# A nanobody against a methyltransferase DNA-binding domain protein

The target, a Microgenomates group protein containing a methylated-DNA-[protein]-cysteine S-methyltransferase DNA-binding domain: MTIEEKVFKLVLTIPKGRVTTYKEIARILKINPRRIGTILHKNTNPDIIPCHRVVKSDGSLANGYAFGGMKEQKRKLQEEGIILKKNKIDLSRFFFTFSGYDVA

The starting nanobody: EVQLVESGGRLVRTGGSLRLSCAASGSTSSIFFRGWFRQAPGKEREVVALIEVDSGSAWHADFVKGRFTISRDNAKNTVYLQMNSLKPEDTAVYYCAAFSLRDWKFYWGQGTQVTVSS

Computed backbone of the complex, before any changes:
Amino acid sequence: MTIEEKVFKLVLTIPKGRVTTYKEIARILKINPRRIGTILHKNTNPDIIPCHRVVKSDGSLANGYAFGGMKEQKRKLQEEGIILKKNKIDLSRFFFTFSGYDVA
Amino acid sequence: EVQLVESGGRLVRTGGSLRLSCAASGSTSSIFFRGWFRQAPGKEREVVALIEVDSGSAWHADFVKGRFTISRDNAKNTVYLQMNSLKPEDTAVYYCAAFSLRDWKFYWGQGTQVTVSS
């Protein structure tokens, strides 16, 4: 699988009501977090591949969420029961760690 | 130009077992991973399991872990979902899926109904 396929496969596994970060995906795949953002912008299936569940490591929303920006990303996350305070997510409550991946 | 055909969905009792199959035909060389999704009435489609075509590496959602097993037979272009210890909340239409990054497209079967009675 290519790096892009690995990224989309990981994002598919993020459950509703949880988030992960660009940094966490990059850590697992051992690539630059900026590449994760570039790859996620290629998503043409936003109803299936839940890129809105990927946020910044401080819990703030991603710049340039392709399907309506931060406002739409916030709306989707709130529909899933995620609580945002001042546009930040409490990662201690909502952070998802990918299981079954041993980081090398 | 990938066609997926599911089979094996039926009514089973709680605690029962069922095996779903999904045969693929057409231009399958660009398919890198396949999977099973499910959709219960009034709910969104959710991923159940994924498998990488080349490696056979599998992933299962936490809500089915230990009960469901995805597998594949590349010679037959077929993926399977072995479903054990079935519960009423597993009742859904199960869709097989194939993802092609070359086409930037998910291919879907028409779905197979699984109903788990108490």
């Amino acid at each position: 699988m290519t790096i892009e396929e690995k990224v989309f496969k990981l994002v598919l596994t993020i459950p509703k009501g949880r988030v992960t970060t660009y940094k966490e995906i990059a850590r697992i795949l051992k690539i630059n977090p900026r590449r994760i953002g570039t790859i996620l912008h290629k998503n043409t299936n936003p109803d299936i591949i839940p890129c809105h569940r990927v946020v910044k490591s401080d819990g703030s929303l991603a710049n340039g969420y392709a399907f309506g920006g931060m406002k739409e990303q916030k709306r989707k996350l709130q529909e899933e029961g995620i609580i945002l305070k001042k546009n930040k997510i409490d990662l201690s409550r909502f952070f998802f760690t990918f299981s079954g991946y041993d980081v090398a | 130009e990938v066609q997926l055909v599911e089979s094996g969905g039926r009514l089973v009792r709680t605690g029962g077992s069922l095996r779903l199959s999904c045969a693929a035909s057409g231009s399958t060389s660009s398919i890198f991973f396949r999977g099973w999704f499910r959709q219960a009435p009034g709910k969104e489609r959710e991923v159940v399991a994924l498998i990488e075509v080349d490696s056979g590496s599998a992933w299962h959602a936490d809500f089915v872990k230990g009960r469901f097993t995805i597998s594949r037979d590349n010679a037959k272009n077929t993926v399977y979902l072995q479903m054990n210890s079935l519960k009423p909340e597993d009742t859904a239409v199960y869709y097989c899926a194939a993802f092609s990054l070359r086409d930037w497209k998910f291919y879907w079967g028409q779905g197979t109904q699984v109903t788990v009675s108490s």

On the target, the site comprises a helical face (E4, E5, F8, K9, L12, T13), the terminal M1, and a second patch formed by helical K42 and loop residues T44, N45, I48 and I49. Hydrophobic side chains thus lie among charged and polar ones. Numbering is sequential along each chain and follows no antibody convention.

All structures and outcomes here are computed, and none is confirmed by experiment. Each variant is compared with its parent, the best design so far.

## CDR1 and CDR2 along the helix

For F33->L in CDR1, the predicted binding verdict is strongly favorable. Phenylalanine rests on target L12, whereas leucine lies against target K9. The smaller, branched side chain may fit better beside the hydrocarbon stem of the lysine. This variant becomes the parent.

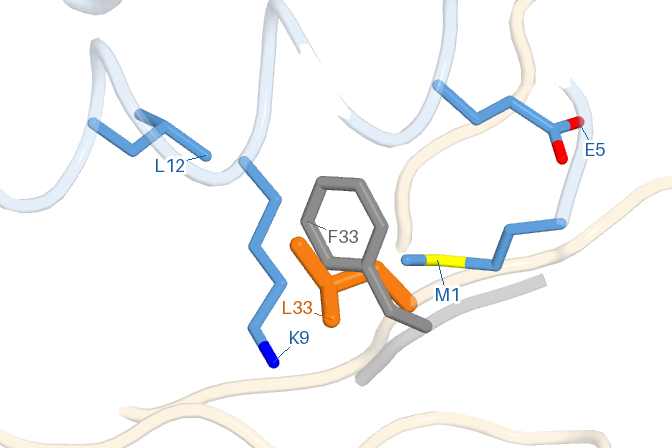
F33->L near target M1, E5, K9 and L12, with the old side chain gray, the new one orange and target residues blue. In every panel, a dashed line is a polar contact in that particular model; the text follows the consensus of the predictions, so the two can differ.

Together, A58->T and D103->N give a predicted gain, and both are kept. Neither position touches the target steadily, before or after. Elsewhere, binder F32, L33 and F99 gain contact with target F8, while W104 loses a backbone hydrogen bond to target T44 and F106 leaves target I48. The effect appears indirect and cannot be assigned to either replacement.

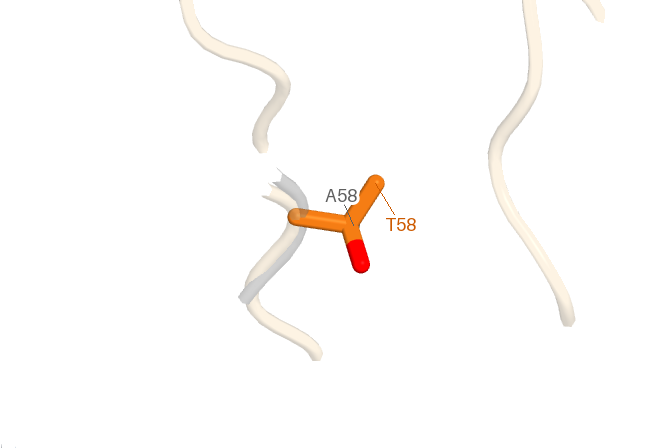
A58->T, with no target residue close enough to draw.

Modeling suggests that, upon L50->Y in CDR2, the binder loses much of its affinity. Leucine touches target L12; tyrosine also reaches T13 and K9, hydrogen bonding to the latter's backbone. However, binder F32, L33 and F99 all lose target F8, so the larger ring may make its contacts at its neighbors' expense.

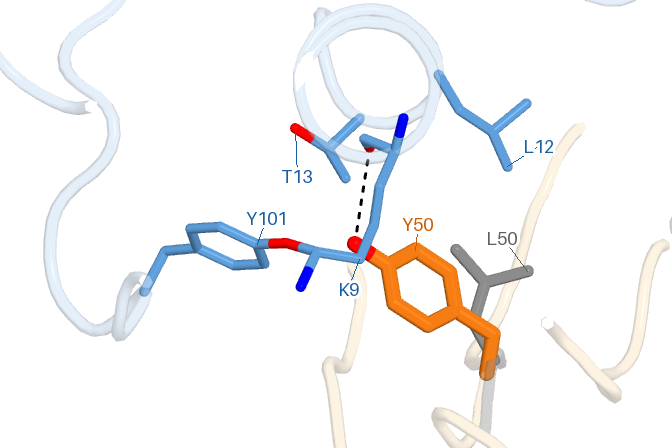
L50->Y beside target K9, L12 and T13.

## CDR1 and CDR3 around target F8

As far as predicted binding goes, L33->R with F99->P is highly detrimental. In the parent, L33 meets target F8 and K9, and F99 in CDR3 meets target F8 and L12. The variant cannot be placed reliably. Charge repulsion near K9 and a loop distorted by proline are both plausible causes.

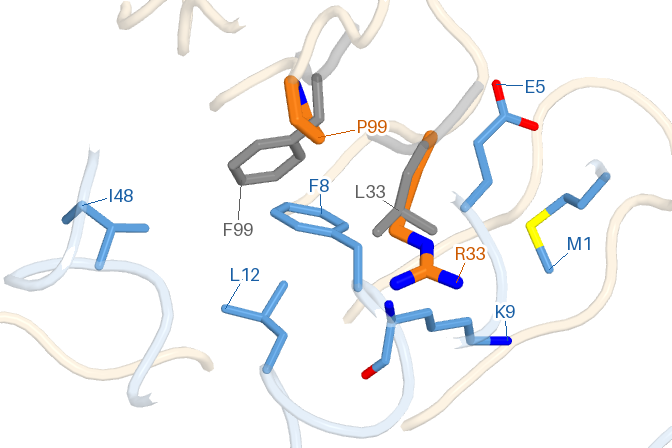
L33->R and F99->P laid onto the parent's pose, near target F8, K9 and L12.

The pairing of L33->F with F106->Y is worth a look, because it severely impairs predicted binding. The parent's F106, in CDR3, spans target F8, N45 and I49, while L33 touches target F8 and K9. Again no dependable binding geometry emerges, so contacts cannot apportion the loss.

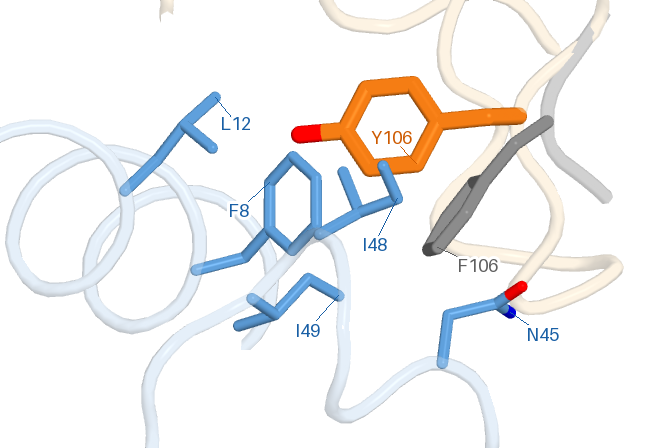
F106->Y laid onto the parent's pose, near target F8, N45 and I49.

For L33->F alone, the computed verdict is strongly unfavorable. The residue trades target F8 and K9 for L12, the nanobody shifts, and binder F32, F99 and F106 also lose F8. This supports a better fit for leucine, and shows that the preceding loss need not involve F106->Y.

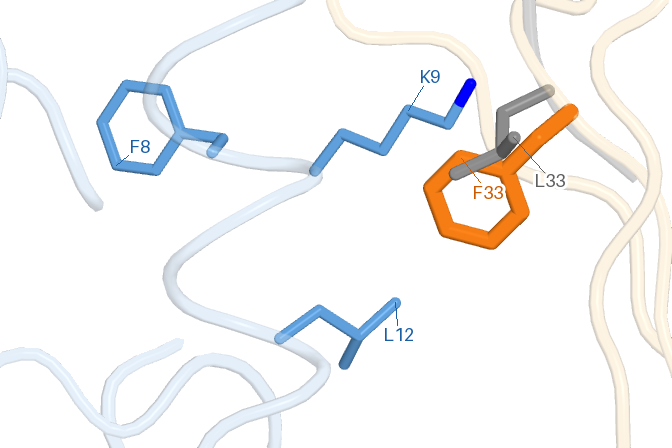
L33->F beside target F8, K9 and L12.

Combining F32->S in CDR1 with F106->P gives a predicted loss. Serine hydrogen bonds to target E5 but gives up the ring's packing against M1, E5 and F8. Proline keeps target N45 and loses F8 and I49. Reduced hydrophobic burial at either position could be responsible.

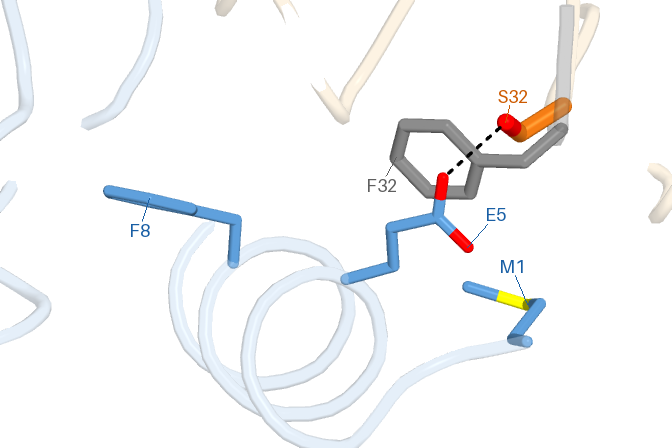
F32->S beside target M1, E5 and F8.

Modeling suggests that the binder loses affinity upon F32->Y. Tyrosine retains target M1 and E5 but loses F8, as do binder L33 and F99. In this parent, the added hydroxyl may disturb their shared packing.

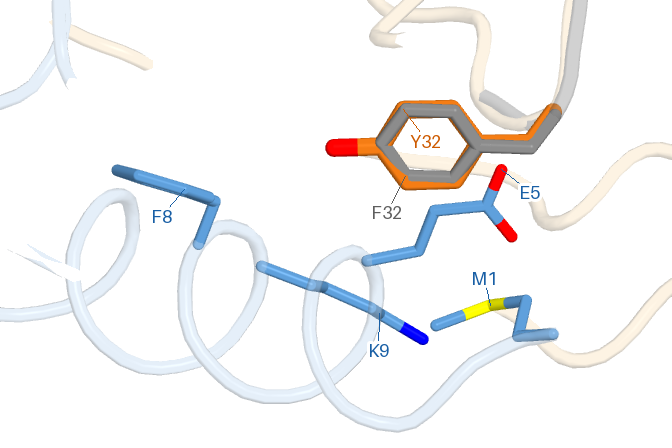
F32->Y beside target M1, E5, F8 and K9.

## The acidic start of the helix

For predicted binding, L101->S in CDR3 is beneficial. Leucine lies against target E4, E5 and F8; serine keeps contact with E5 and hydrogen bonds to it. A small hydrogen-bond donor plausibly suits these glutamates better than a hydrocarbon does. Binder R45, F99 and W104 also gain target I48, I49 and E4, respectively, although F32 and L33 leave target F8. This variant becomes the parent.

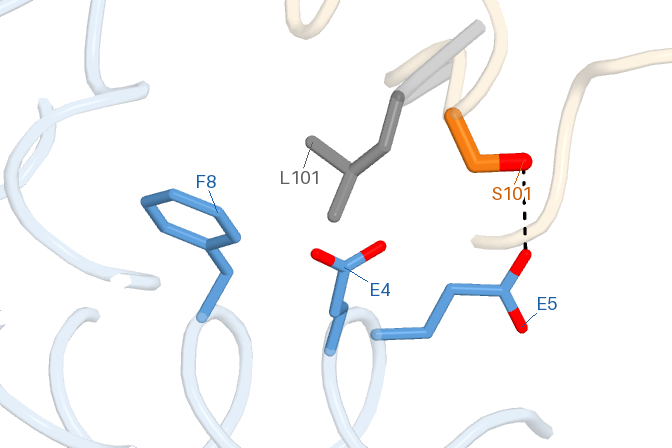
L101->S beside target E4, E5 and F8.

F32->T merits attention because it impairs modeled binding. Threonine forms a hydrogen bond to target E5 but loses M1, and binder F99 separates from target F8 and I49. Here, a bond to E5 apparently does not repay the loss of the ring.

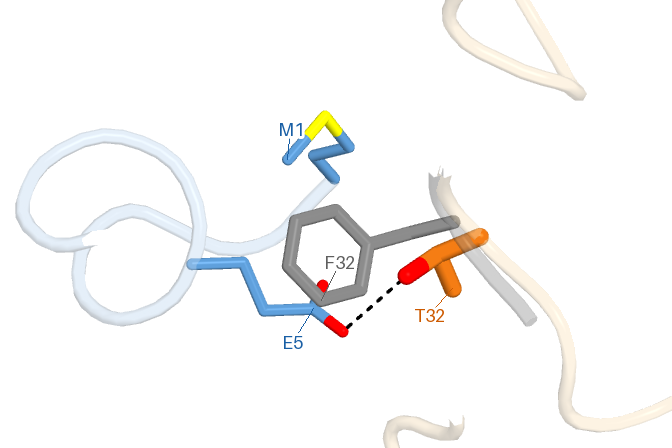
F32->T beside target M1 and E5.

For F32->I with F99->V, the predicted verdict is unfavorable. Isoleucine holds target E5 but not M1, while valine loses target F8 and I49 and finds no steady partner. Binder S101 also loses its bond to E5. Both new residues are hydrophobic, which suggests that reach and shape matter at one or both positions.

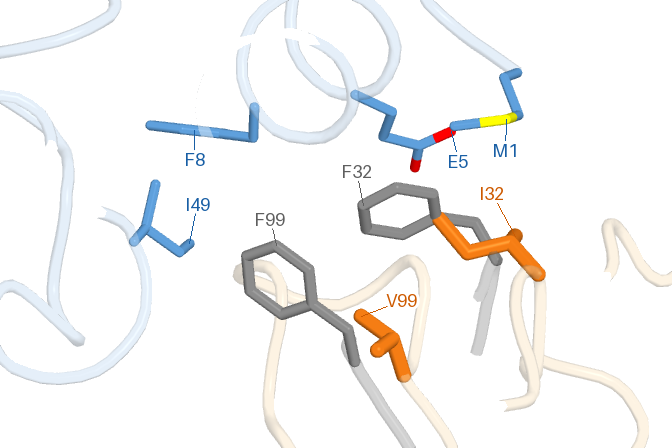
F32->I and F99->V near target M1, E5, F8 and I49.

## The rim near target M1 and T44

D54->I in CDR2 is computed to be neutral, and the parent stands. Aspartate only grazes target M1, and isoleucine makes no lasting contact, so the charge here seems to contribute little.

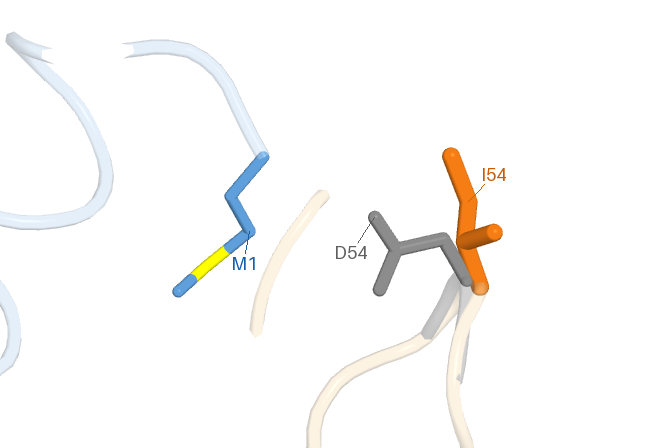
D54->I near target M1.

Modeling suggests that the binder retains its affinity upon K105->Y in CDR3. Both side chains merely brush target T44 and N45, probably too lightly for their chemistry to matter. The replacement is not kept.

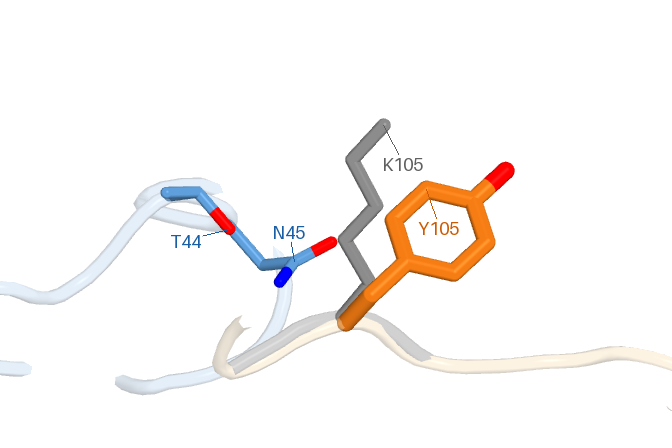
K105->Y near target T44 and N45.

As far as predicted binding goes, D54->E with K105->Q is neutral. The longer glutamate reaches the backbone of target M1 with a hydrogen bond, while glutamine remains at the fringe of target T44 and N45. An exposed bond competes with water and may therefore add little. Neither replacement is carried forward.

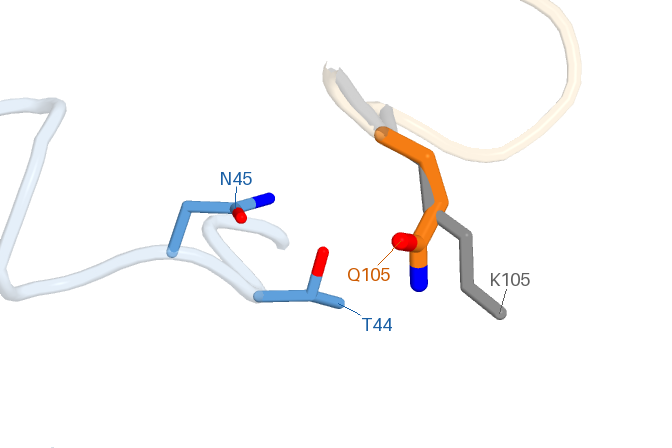
K105->Q near target T44 and N45.

## The two flanks, at target N45 and M1

D54->Q with F106->Y deserves a look, because it greatly impairs predicted binding. Glutamine has no steady contact. The parent's F106 touches target L12, N45, I48 and I49, of which tyrosine keeps only I49. Given the tolerance at position 54, a poorly accommodated hydroxyl is the likelier cause, although no variant isolates it.

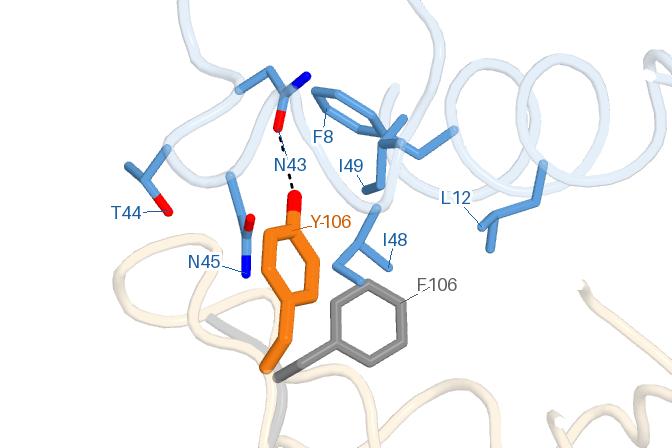
F106->Y among target L12, N45, I48 and I49.

For F32->K, the computed verdict is strongly unfavorable. Phenylalanine sits against target M1 and E5, whereas lysine scarcely reaches either and forms no salt bridge with the glutamate. A nearby opposite charge seems a poor substitute for the ring's broad surface.

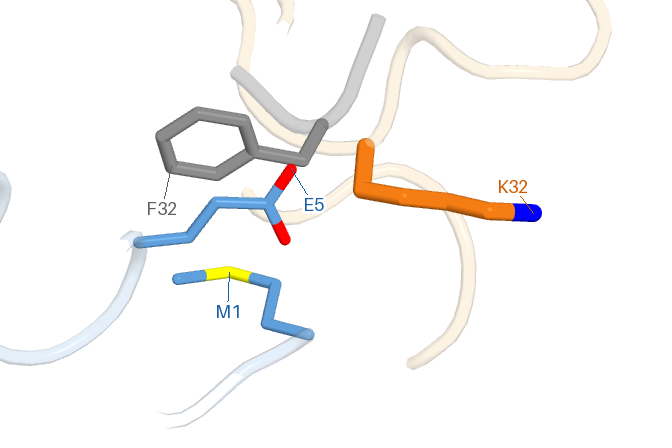
F32->K beside target M1 and E5.

F106->D comes out neutral in the prediction and is not kept. Aspartate gives up target L12, I48 and I49 but stays against N45 and hydrogen bonds to it, while binder F99 exchanges target F8 for I48. The polar bond may offset the lost packing.

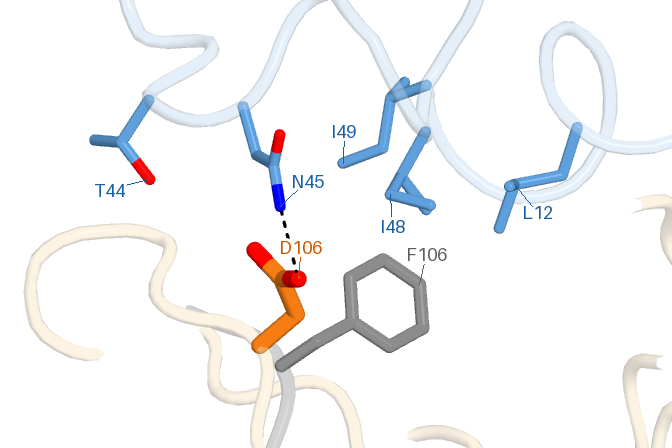
F106->D among target L12, T44, N45, I48 and I49.

Modeling suggests that, upon F106->A, the binder loses affinity. Of the ring's contacts, alanine retains only a faint one with target N45. Binder F99 makes the same exchange as in the aspartate variant, so the missing bond to N45 is a plausible reason for the different outcome.

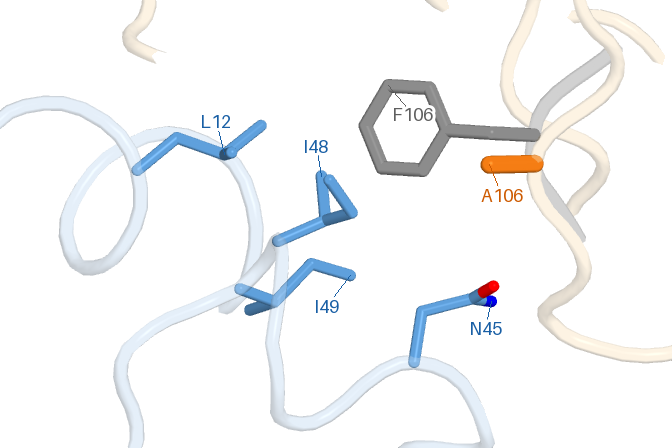
F106->A among target L12, N45, I48 and I49.

For predicted binding, F32->Y with D54->Y is neutral, leaving the parent in place. Y32 preserves the packing against target M1 and E5 and adds a hydrogen bond to the E5 backbone; Y54 has no steady partner. The earlier penalty for F32->Y came with losing target F8, which this parent's F32 no longer touches. That may explain the difference, though compensation by Y54 cannot be excluded.

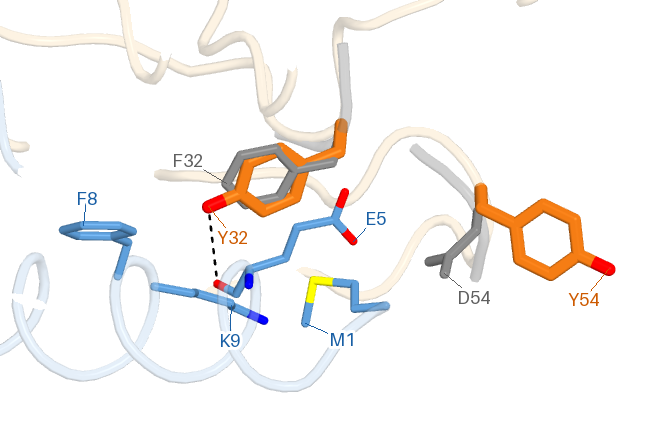
F32->Y and D54->Y near target M1, E5, F8 and K9.

## The interface as a whole

The best design carries F33->L, A58->T, L101->S and D103->N, and is predicted to bind far better than the start.

Its sequence: EVQLVESGGRLVRTGGSLRLSCAASGSTSSIFLRGWFRQAPGKEREVVALIEVDSGSTWHADFVKGRFTISRDNAKNTVYLQMNSLKPEDTAVYYCAAFSSRNWKFYWGQGTQVTVSS

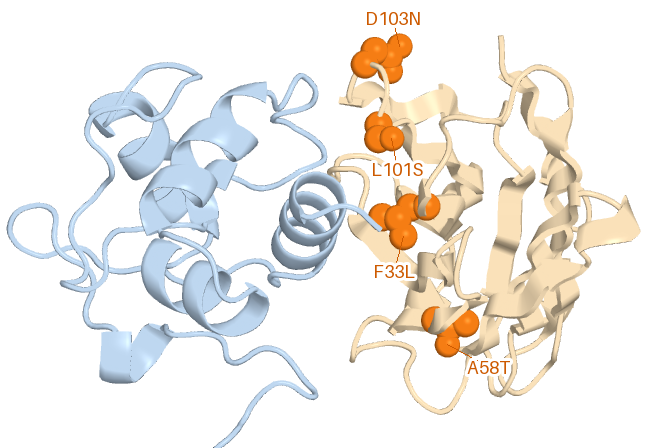
The final complex, with the target pale blue, the binder pale orange and side chains that differ from the start as orange spheres.

The predictions favor a closely fitted hydrophobic surface over target F8, L12, I48 and I49, supplied by binder L50, F99, W104 and F106 with framework F37 and W108. Polar contacts accompany it: binder E52 forms a salt bridge with target K9, and W104 makes backbone hydrogen bonds to target T44 and N45. Binder positions 37, 52, 104 and 108 are never varied, so their roles rest on modeled contacts alone.

Among the varied binder positions, the predictions favor leucine over phenylalanine at 33, an aromatic ring at 32 against target M1 and E5, and a small hydrogen-bond donor, serine, at 101. Position 106 accepts either phenylalanine for packing or aspartate for bonding to target N45. T58 and N103 help as a pair, while rim positions 54 and 105 tolerate varied chemistry.

They disfavor tyrosine at 50, threonine or lysine at 32, and alanine or probably tyrosine at 106. Removing the ring at 99 also looks costly, though it is tested only in combination. Above all, they favor side chains that fit their own patch of the target while preserving the packing around them.